# Fitting a nanobody to a transferrin-binding protein-like target

Our starting design was a nanobody modelled against the strands of a transferrin-binding protein-like solute binding protein from Paralysiella testudinis.

The target: MSYARYGVVKVDGNPIVFAQGNLSTDTPTTGKATYEGLSVHVAGSAAPITGDSRFDVDFGAKKLIGVVGVAGGGIELSADITGNTFSGTHQISGVQTQGAFYGPQAAELSGTYSNKAANYNGAFGAVKQP

The starting nanobody: QVQLQESGGGLVQAGGSLRLSCAASGTISDVIYDGWYRQAPGKQREWVAGIFSRGSTFYADFVKGRFTISRDNAKNTVFLQMNSLKPEDTAVYYCNRQTSDNFGKPAPWGKGTQVTVSS

Co-folded model of the target and the binder:
């Protein structure tokens, strides 16, 4: 990724997930796009697990749906888009998601997710596909 | 207007297999994502598997490589192959489809198909 970075760092022994970068200033307001990338998942005290990620975005409808891969499984994510950011709670998984678009014309997206009841969180980053 | 109809459920012994079908009718819009979900009595509906328009597949942890989602575009049908079934897989199974027409909106749930796994 060229405009965003995401991951996990330890702060006083506690894993903290993050996503950051050069925010998009010209995020599209119409059209649709597919994003593909990677993720990192943190559950309790277990070691972080990397996985795939994929997102379909409808900039006109201001909606995002995605899945992050987790050790032979996956977690569904959904969010509403406001400007160059997105946030939401997936109605079935219960997972909270927040993030942003990065680079020109939302070239990349990145964010974090959490499920407090299930005691896990994670981060993801993905690149717009042609 | 698109309708999705689940079928292929039934009673099976533990360790057995079933193949669920999700037949789509009437649709014309490009498919973006298909998902399988299940709901056991007294529990919330939970995601089982998903397949994106470009073929990427994702699975919930509890299937542990036992289930396979696939799509036959010529028949406009999504499948869930369920192997090594366990009593805890007993549930009503539902499919749901995201298309360019309904993207990001909740779709109404169908009747589902009952899967019962005996010990």
């Amino acid at each position: 990724m060229s405009y965003a970075r995401y991951g996990v760092v330890k702060v006083d022994g506690n894993p903290i997930v993050f996503a950051q970068g050069n925010l998009s200033t010209d995020t599209p307001t119409t059209g649709k796009a597919t994003y593909e990338g990677l993720s990192v998942h943190v559950a309790g005290s277990a070691a972080p697990i990397t996985g795939d990620s994929r997102f379909d975005v409808d900039f006109g409808a201001k909606k995002l749906i995605g899945v992050v891969g987790v050790a032979g499984g996956g977690i569904e994510l959904s969010a509403d888009i406001t400007g160059n950011t997105f946030s939401g709670t997936h109605q079935i998984s219960g997972v909270q998601t927040q993030g942003a678009f990065y680079g020109p014309q939302a070239a990349e997206l990145s964010g974090t997710y959490s499920n407090k009841a299930a005691n896990y969180n994670g981060a993801f980053g993905a690149v717009k596909q042609p | 207007q698109v309708q999705l109809q689940e079928s292929g459920g039934g009673l099976v012994q533990a360790g057995g297999s079933l193949r669920l079908s999700c037949a789509a009718s009437g649709t014309i819009s490009d498919v973006i994502y298909d998902g399988w979900y299940r709901q056991a009595p007294g529990k919330q509906r939970e995601w089982v598997a998903g397949i994106f328009s470009r073929g990427s597949t994702f699975y919930a942890d509890f299937v542990k490589g036992r289930f396979t989602i696939s799509r036959d575009n010529a028949k406009n049908t999504v499948f869930l192959q369920m192997n090594s079934l366990k009593p805890e897989d007993t549930a009503v199974y539902y499919c749901n489809r995201q298309t360019s027409d309904n993207f990001g909106k909740p779709a109404p749930w169908g009747k589902g198909t009952q899967v019962t796994v005996s010990s």

Numbering runs sequentially along each chain, rather than by an antibody scheme. Every structure and outcome here was computed, and none was measured at the bench.

The nanobody sat on both loops and framework. Its Y33, Y37 and W47 all hydrogen-bonded to target E76, while its F52, F58 and F103 lay against neighboring strands. Each round made swaps in the best design so far, which I'll call the template.

## S53T

With S53T, the binder was predicted to grip the target worse. This CDR2 serine had no steady target contact, yet threonine left the model unsure where the nanobody sat. Perhaps the branched side chain disturbed the loop, but the contacts don't tell us. We kept the template.

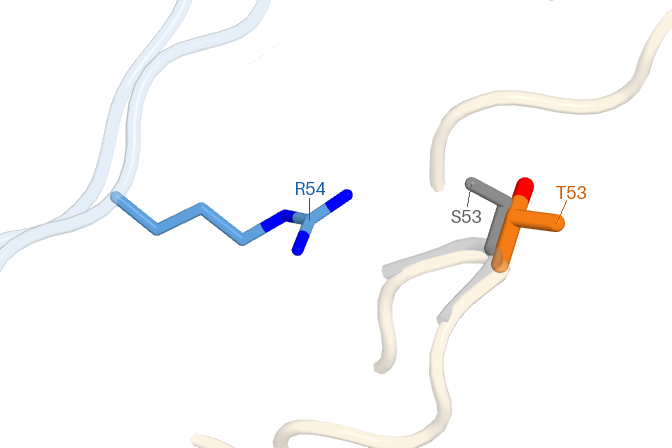
S53T near target R54, overlaid on the earlier pose, with the old side chain gray, the new one orange and target residues blue. Only one of the repeated predictions is pictured each time, with dashes for its possible hydrogen bonds; a bond that most other predictions lack is treated as absent in the text.

## Y33R and R54W

The complex with the Y33R, R54W variant was predicted to bind far less tightly than the template, and had no reliable pose. In CDR1, Y33 had covered target I65 and V67 and hydrogen-bonded to E76. In CDR2, the binder's R54 had bonded to the backbone of target P130. Arginine could pair with glutamate but might cover that greasy patch poorly, though either swap could have been responsible. Both were dropped.

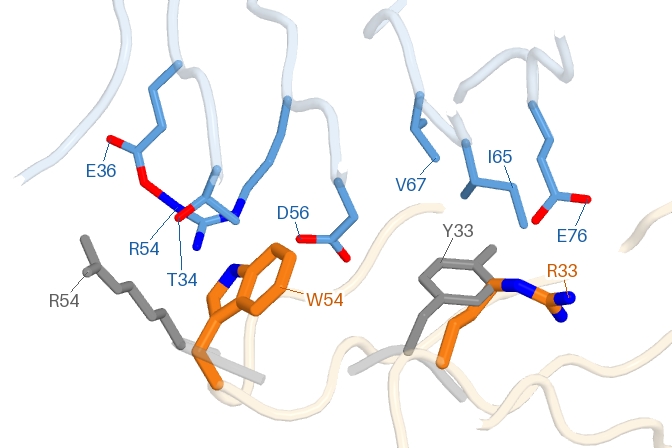
Y33R and R54W with target residues including R54, D56, I65, V67 and E76.

## I28T, V31I and P106S

Predicted affinity after I28T, V31I and P106S stood above the template's. CDR1 positions 28 and 31 made no steady contact before or after, and CDR3 position 106 only grazed target Q91 either way. Elsewhere, binder R54 traded its bond to target P130 for one to T34, and binder F58 lost target G69. Any benefit was probably indirect, and I can't assign it to one swap. All three entered the template.

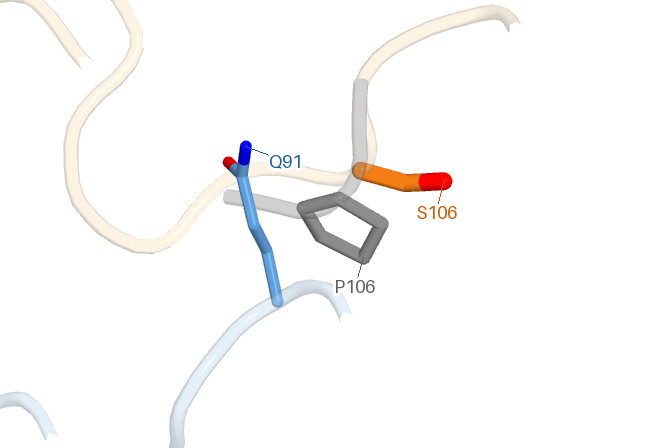
P106S beside target Q91, with the two designs superimposed.

## F58T and S100D

With F58T and S100D, the modelled binder gripped the target better. In CDR2, F58 had rested on target D52, V67 and V68, while the smaller threonine kept only V67. In CDR3, S100 had merely brushed target K63, but aspartate formed a salt bridge with it, plus a backbone hydrogen bond. Binder F62 also settled against target G73. The charge pairing is a tempting explanation, but these swaps came together. Both carried forward.

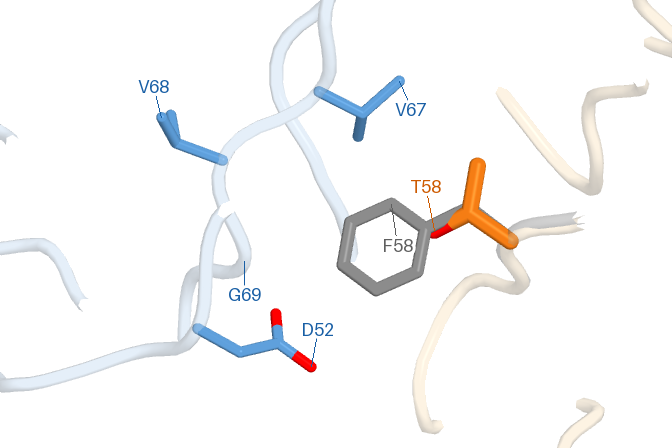
F58T with target D52, V67, V68 and G69.

## S56D and Q98Y

The complex carrying S56D and Q98Y was expected to bind much less tightly than the template. CDR2's S56 had leaned on target R54, and CDR3's Q98 had lightly touched target I65 and H90. Aspartate beside arginine sounds attractive, yet the model could no longer place the binder with confidence. Tyrosine may have been too bulky, or the new charge badly positioned. Neither stayed.

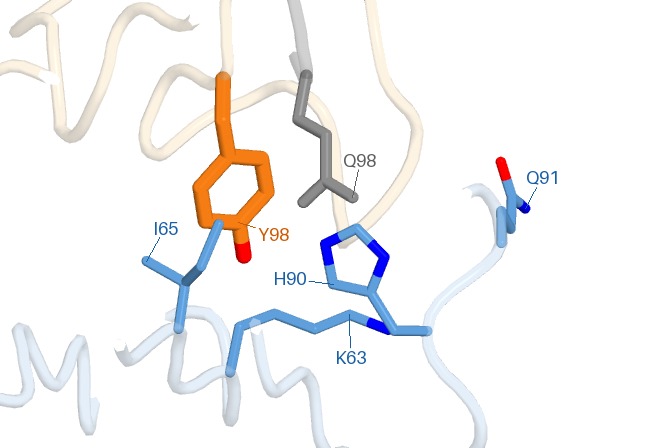
Q98Y among target K63, I65, H90 and Q91.

## F52T and Q98L

Computed affinity after F52T and Q98L stood far below the template's, and the pose became uncertain. CDR2's F52 had spread across target R54, D56, I65 and G66, a surface threonine is probably too small to cover. Leucine also removed Q98's polar amide near target H90, so the blame could be shared. The template stood.

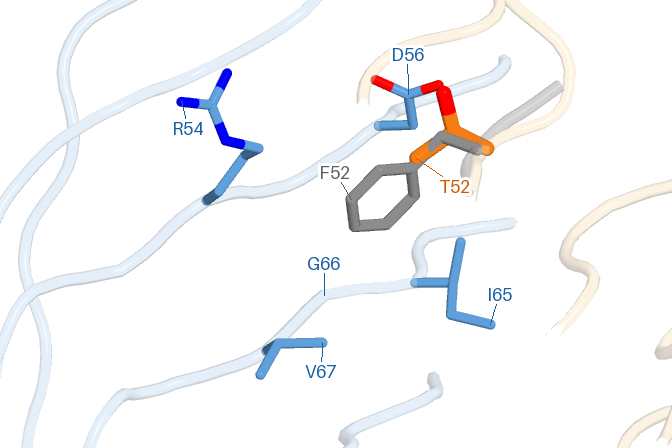
F52T overlaid on the earlier pose, with target R54, D56, I65, G66 and V67.

## G104T

With G104T, the predicted grip was worse. This CDR3 glycine had skimmed target T89 and Q91. Threonine gained a backbone hydrogen bond to Q91, but binder D100 lost both its links to target K63. Glycine permits backbone shapes that threonine resists, so I suspect the loop was bent out of position. We kept glycine.

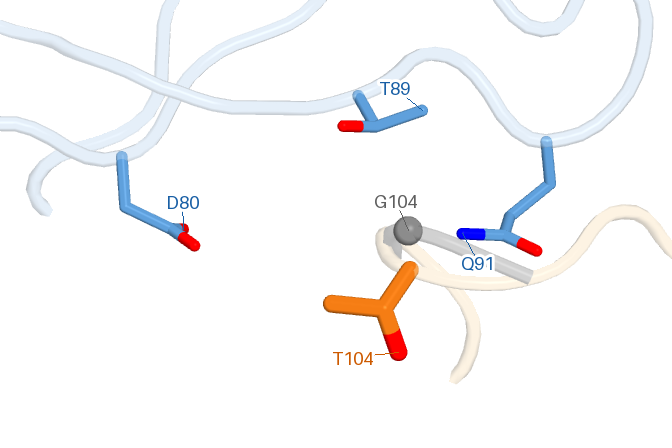
G104T beside target D80, T89 and Q91.

## R54P and S56I

The R54P, S56I variant was modelled as binding far less tightly than the template, with no trustworthy placement. Binder R54 had been bonding to the backbone of target K32 and lying against K32, A33 and D56, while binder S56 touched target R54. These swaps took two polar side chains out of CDR2, and proline may also have distorted its turn. Both were discarded.

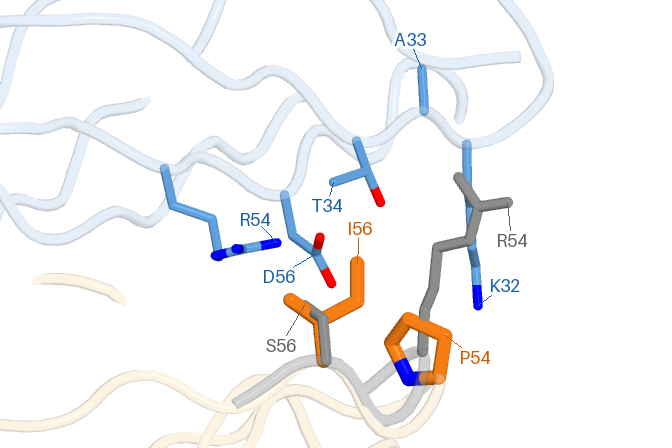
R54P and S56I overlaid on the earlier pose, with target K32, A33, T34, R54 and D56.

## F52T and K105R

Predicted affinity after F52T and K105R fell far below the template's. CDR3's K105 had only glanced off target Q91, and arginine preserved its charge. Threonine again removed the ring lying over target R54, D56, I65 and G66, and again no convincing pose emerged. That points toward F52, although it was never swapped alone. The template was unchanged.

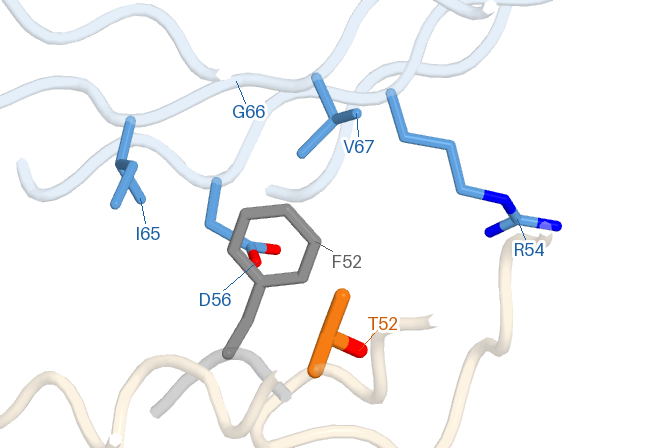
F52T with target R54, D56, I65, G66 and V67.

## I31V

With I31V, the binder was expected to grip better. This restored the original CDR1 valine, and neither residue touched the target steadily. Binder F62 actually lost a contact with target G72, so the contacts don't explain the gain. It does suggest that V31I had been a passenger earlier. Valine went into the template.

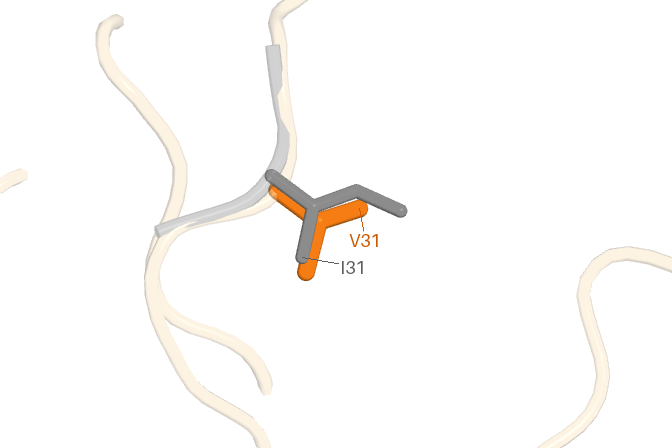
I31V, with no target residue close enough to be drawn.

## R54G

The R54G complex was predicted to bind less tightly than the template. The binder's arginine had rested on target K32 and hydrogen-bonded to T34, whereas glycine held nothing steadily. Binder S56 gained a bond to target R54 and binder F62 regained target G72, but binder F52 slipped off target G66. Having no side chain here may have cost a polar anchor and loosened CDR2. Arginine stayed.

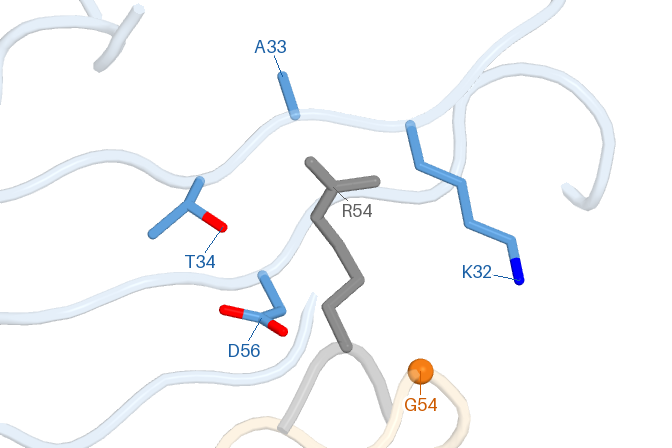
R54G near target K32, A33, T34 and D56.

## D100I

Modelled affinity after D100I stood about level with the template's. The salt bridge to target K63 gave way to nonpolar contact with target A61. Binder W47 also lost its bond to target E76, and binder A60 its contact with G73. So the salt bridge appears replaceable, perhaps because the new packing compensated. We retained aspartate.

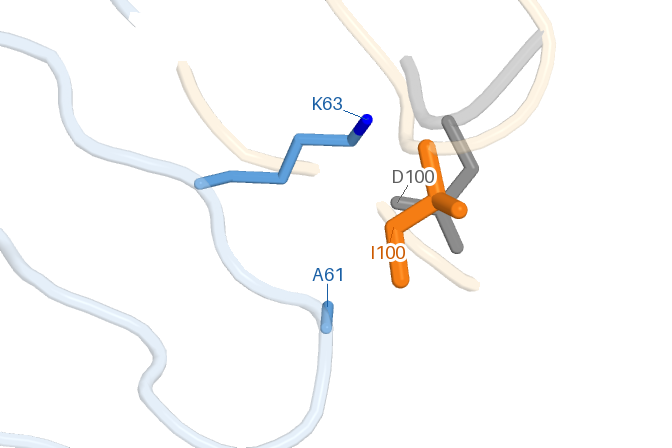
D100I beside target A61 and K63.

## F103Y

With F103Y, the predicted grip was far worse. This CDR3 phenylalanine had nestled against target K63, S78 and A79. Tyrosine kept K63 and hydrogen-bonded to the backbone of target L64 and I65, but gave up S78 and A79. Accommodating one hydroxyl apparently pulled the ring from its seat, and the new bonds did not repay that. Phenylalanine remained.

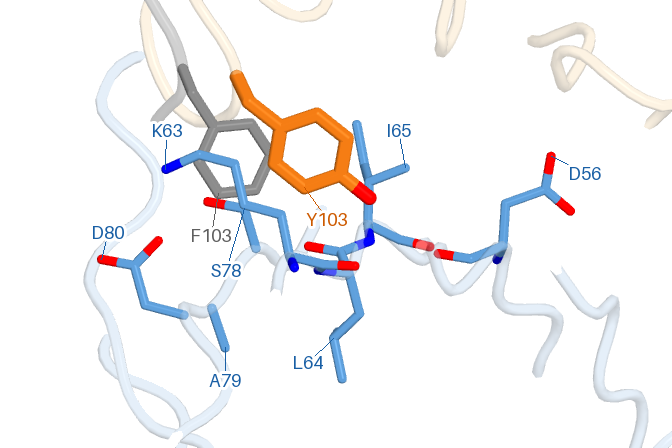
F103Y among target D56, K63, L64, I65, S78, A79 and D80.

## Y33A

The Y33A complex was computed to bind far less tightly than the template, and its pose was unresolved. Alanine removed both the ring over target I65 and V67 and the hydroxyl bonded to E76. This swap came alone, so it argues directly for the tyrosine, without separating its two jobs. We kept Y33.

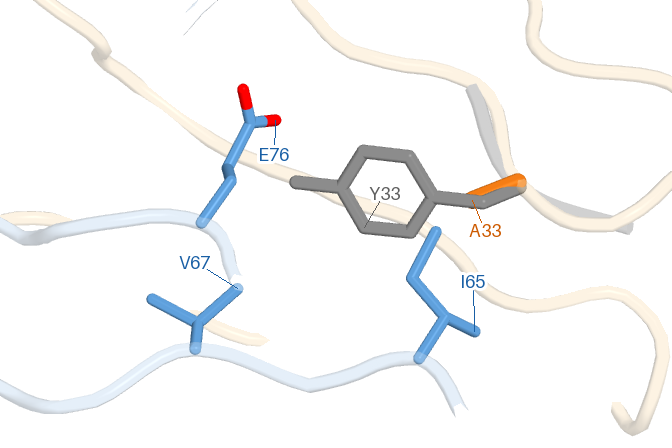
Y33A overlaid on the earlier pose, with target I65, V67 and E76.

## R54S and A107G

Predicted affinity after R54S and A107G stood above the template's. Binder position 54 left target K32 and T34, and the serine hydrogen-bonded to target D56 through both side chain and backbone. CDR3 position 107 made no steady contact either way, but binder Q98 and S106 now pressed against target H90 and Q91, respectively. Serine offers a hydroxyl that glycine lacked, while G107 may have relaxed CDR3. Their contributions can't be separated, and both were kept.

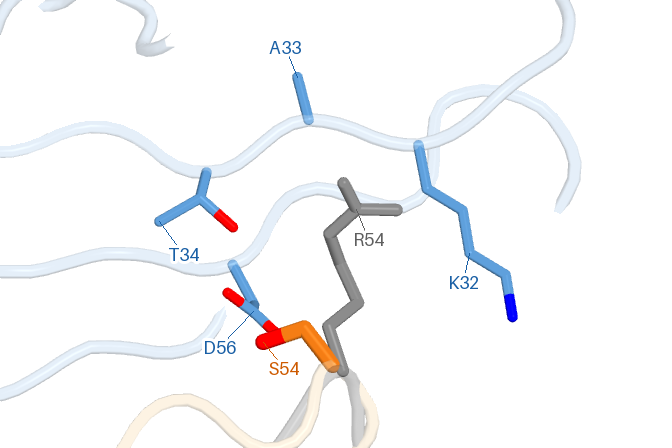
R54S with target K32, A33, T34 and D56.

## What this target wants

That variant was the best overall, with a confidently modelled interface and far stronger predicted binding than the start. It carried I28T, R54S, F58T, S100D, P106S and A107G.

Its sequence: QVQLQESGGGLVQAGGSLRLSCAASGTTSDVIYDGWYRQAPGKQREWVAGIFSSGSTTYADFVKGRFTISRDNAKNTVFLQMNSLKPEDTAVYYCNRQTDDNFGKSGPWGKGTQVTVSS

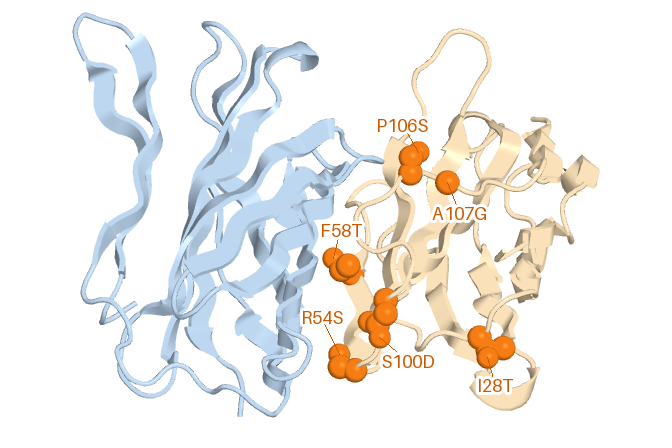
The final complex, with the target pale blue, the binder pale orange and side chains that differ from the start as orange spheres.

The predictions favor aromatic rings laid across the target's strands. Binder Y33 covered target I65 and V67 and joined framework Y37 and W47 in bonding to E76, although those two were never varied. Binder position 103 preferred phenylalanine to tyrosine against target K63, I65 and S78, and F52 probably needs its ring as well.

Around that core, the predictions favor small polar residues in CDR2, with binder S54 facing target D56 and binder S56 facing target R54. They also favor a flexible CDR3, with G104, S106 and Q98 meeting target Q91 and H90. Binder position 100 accepted either aspartate or isoleucine.

The modelling argues against shrinking the central rings, putting threonine at binder positions 53 or 104, or stripping position 54 to glycine. It also warns against chasing a new hydrogen bond at the expense of a well-seated side chain.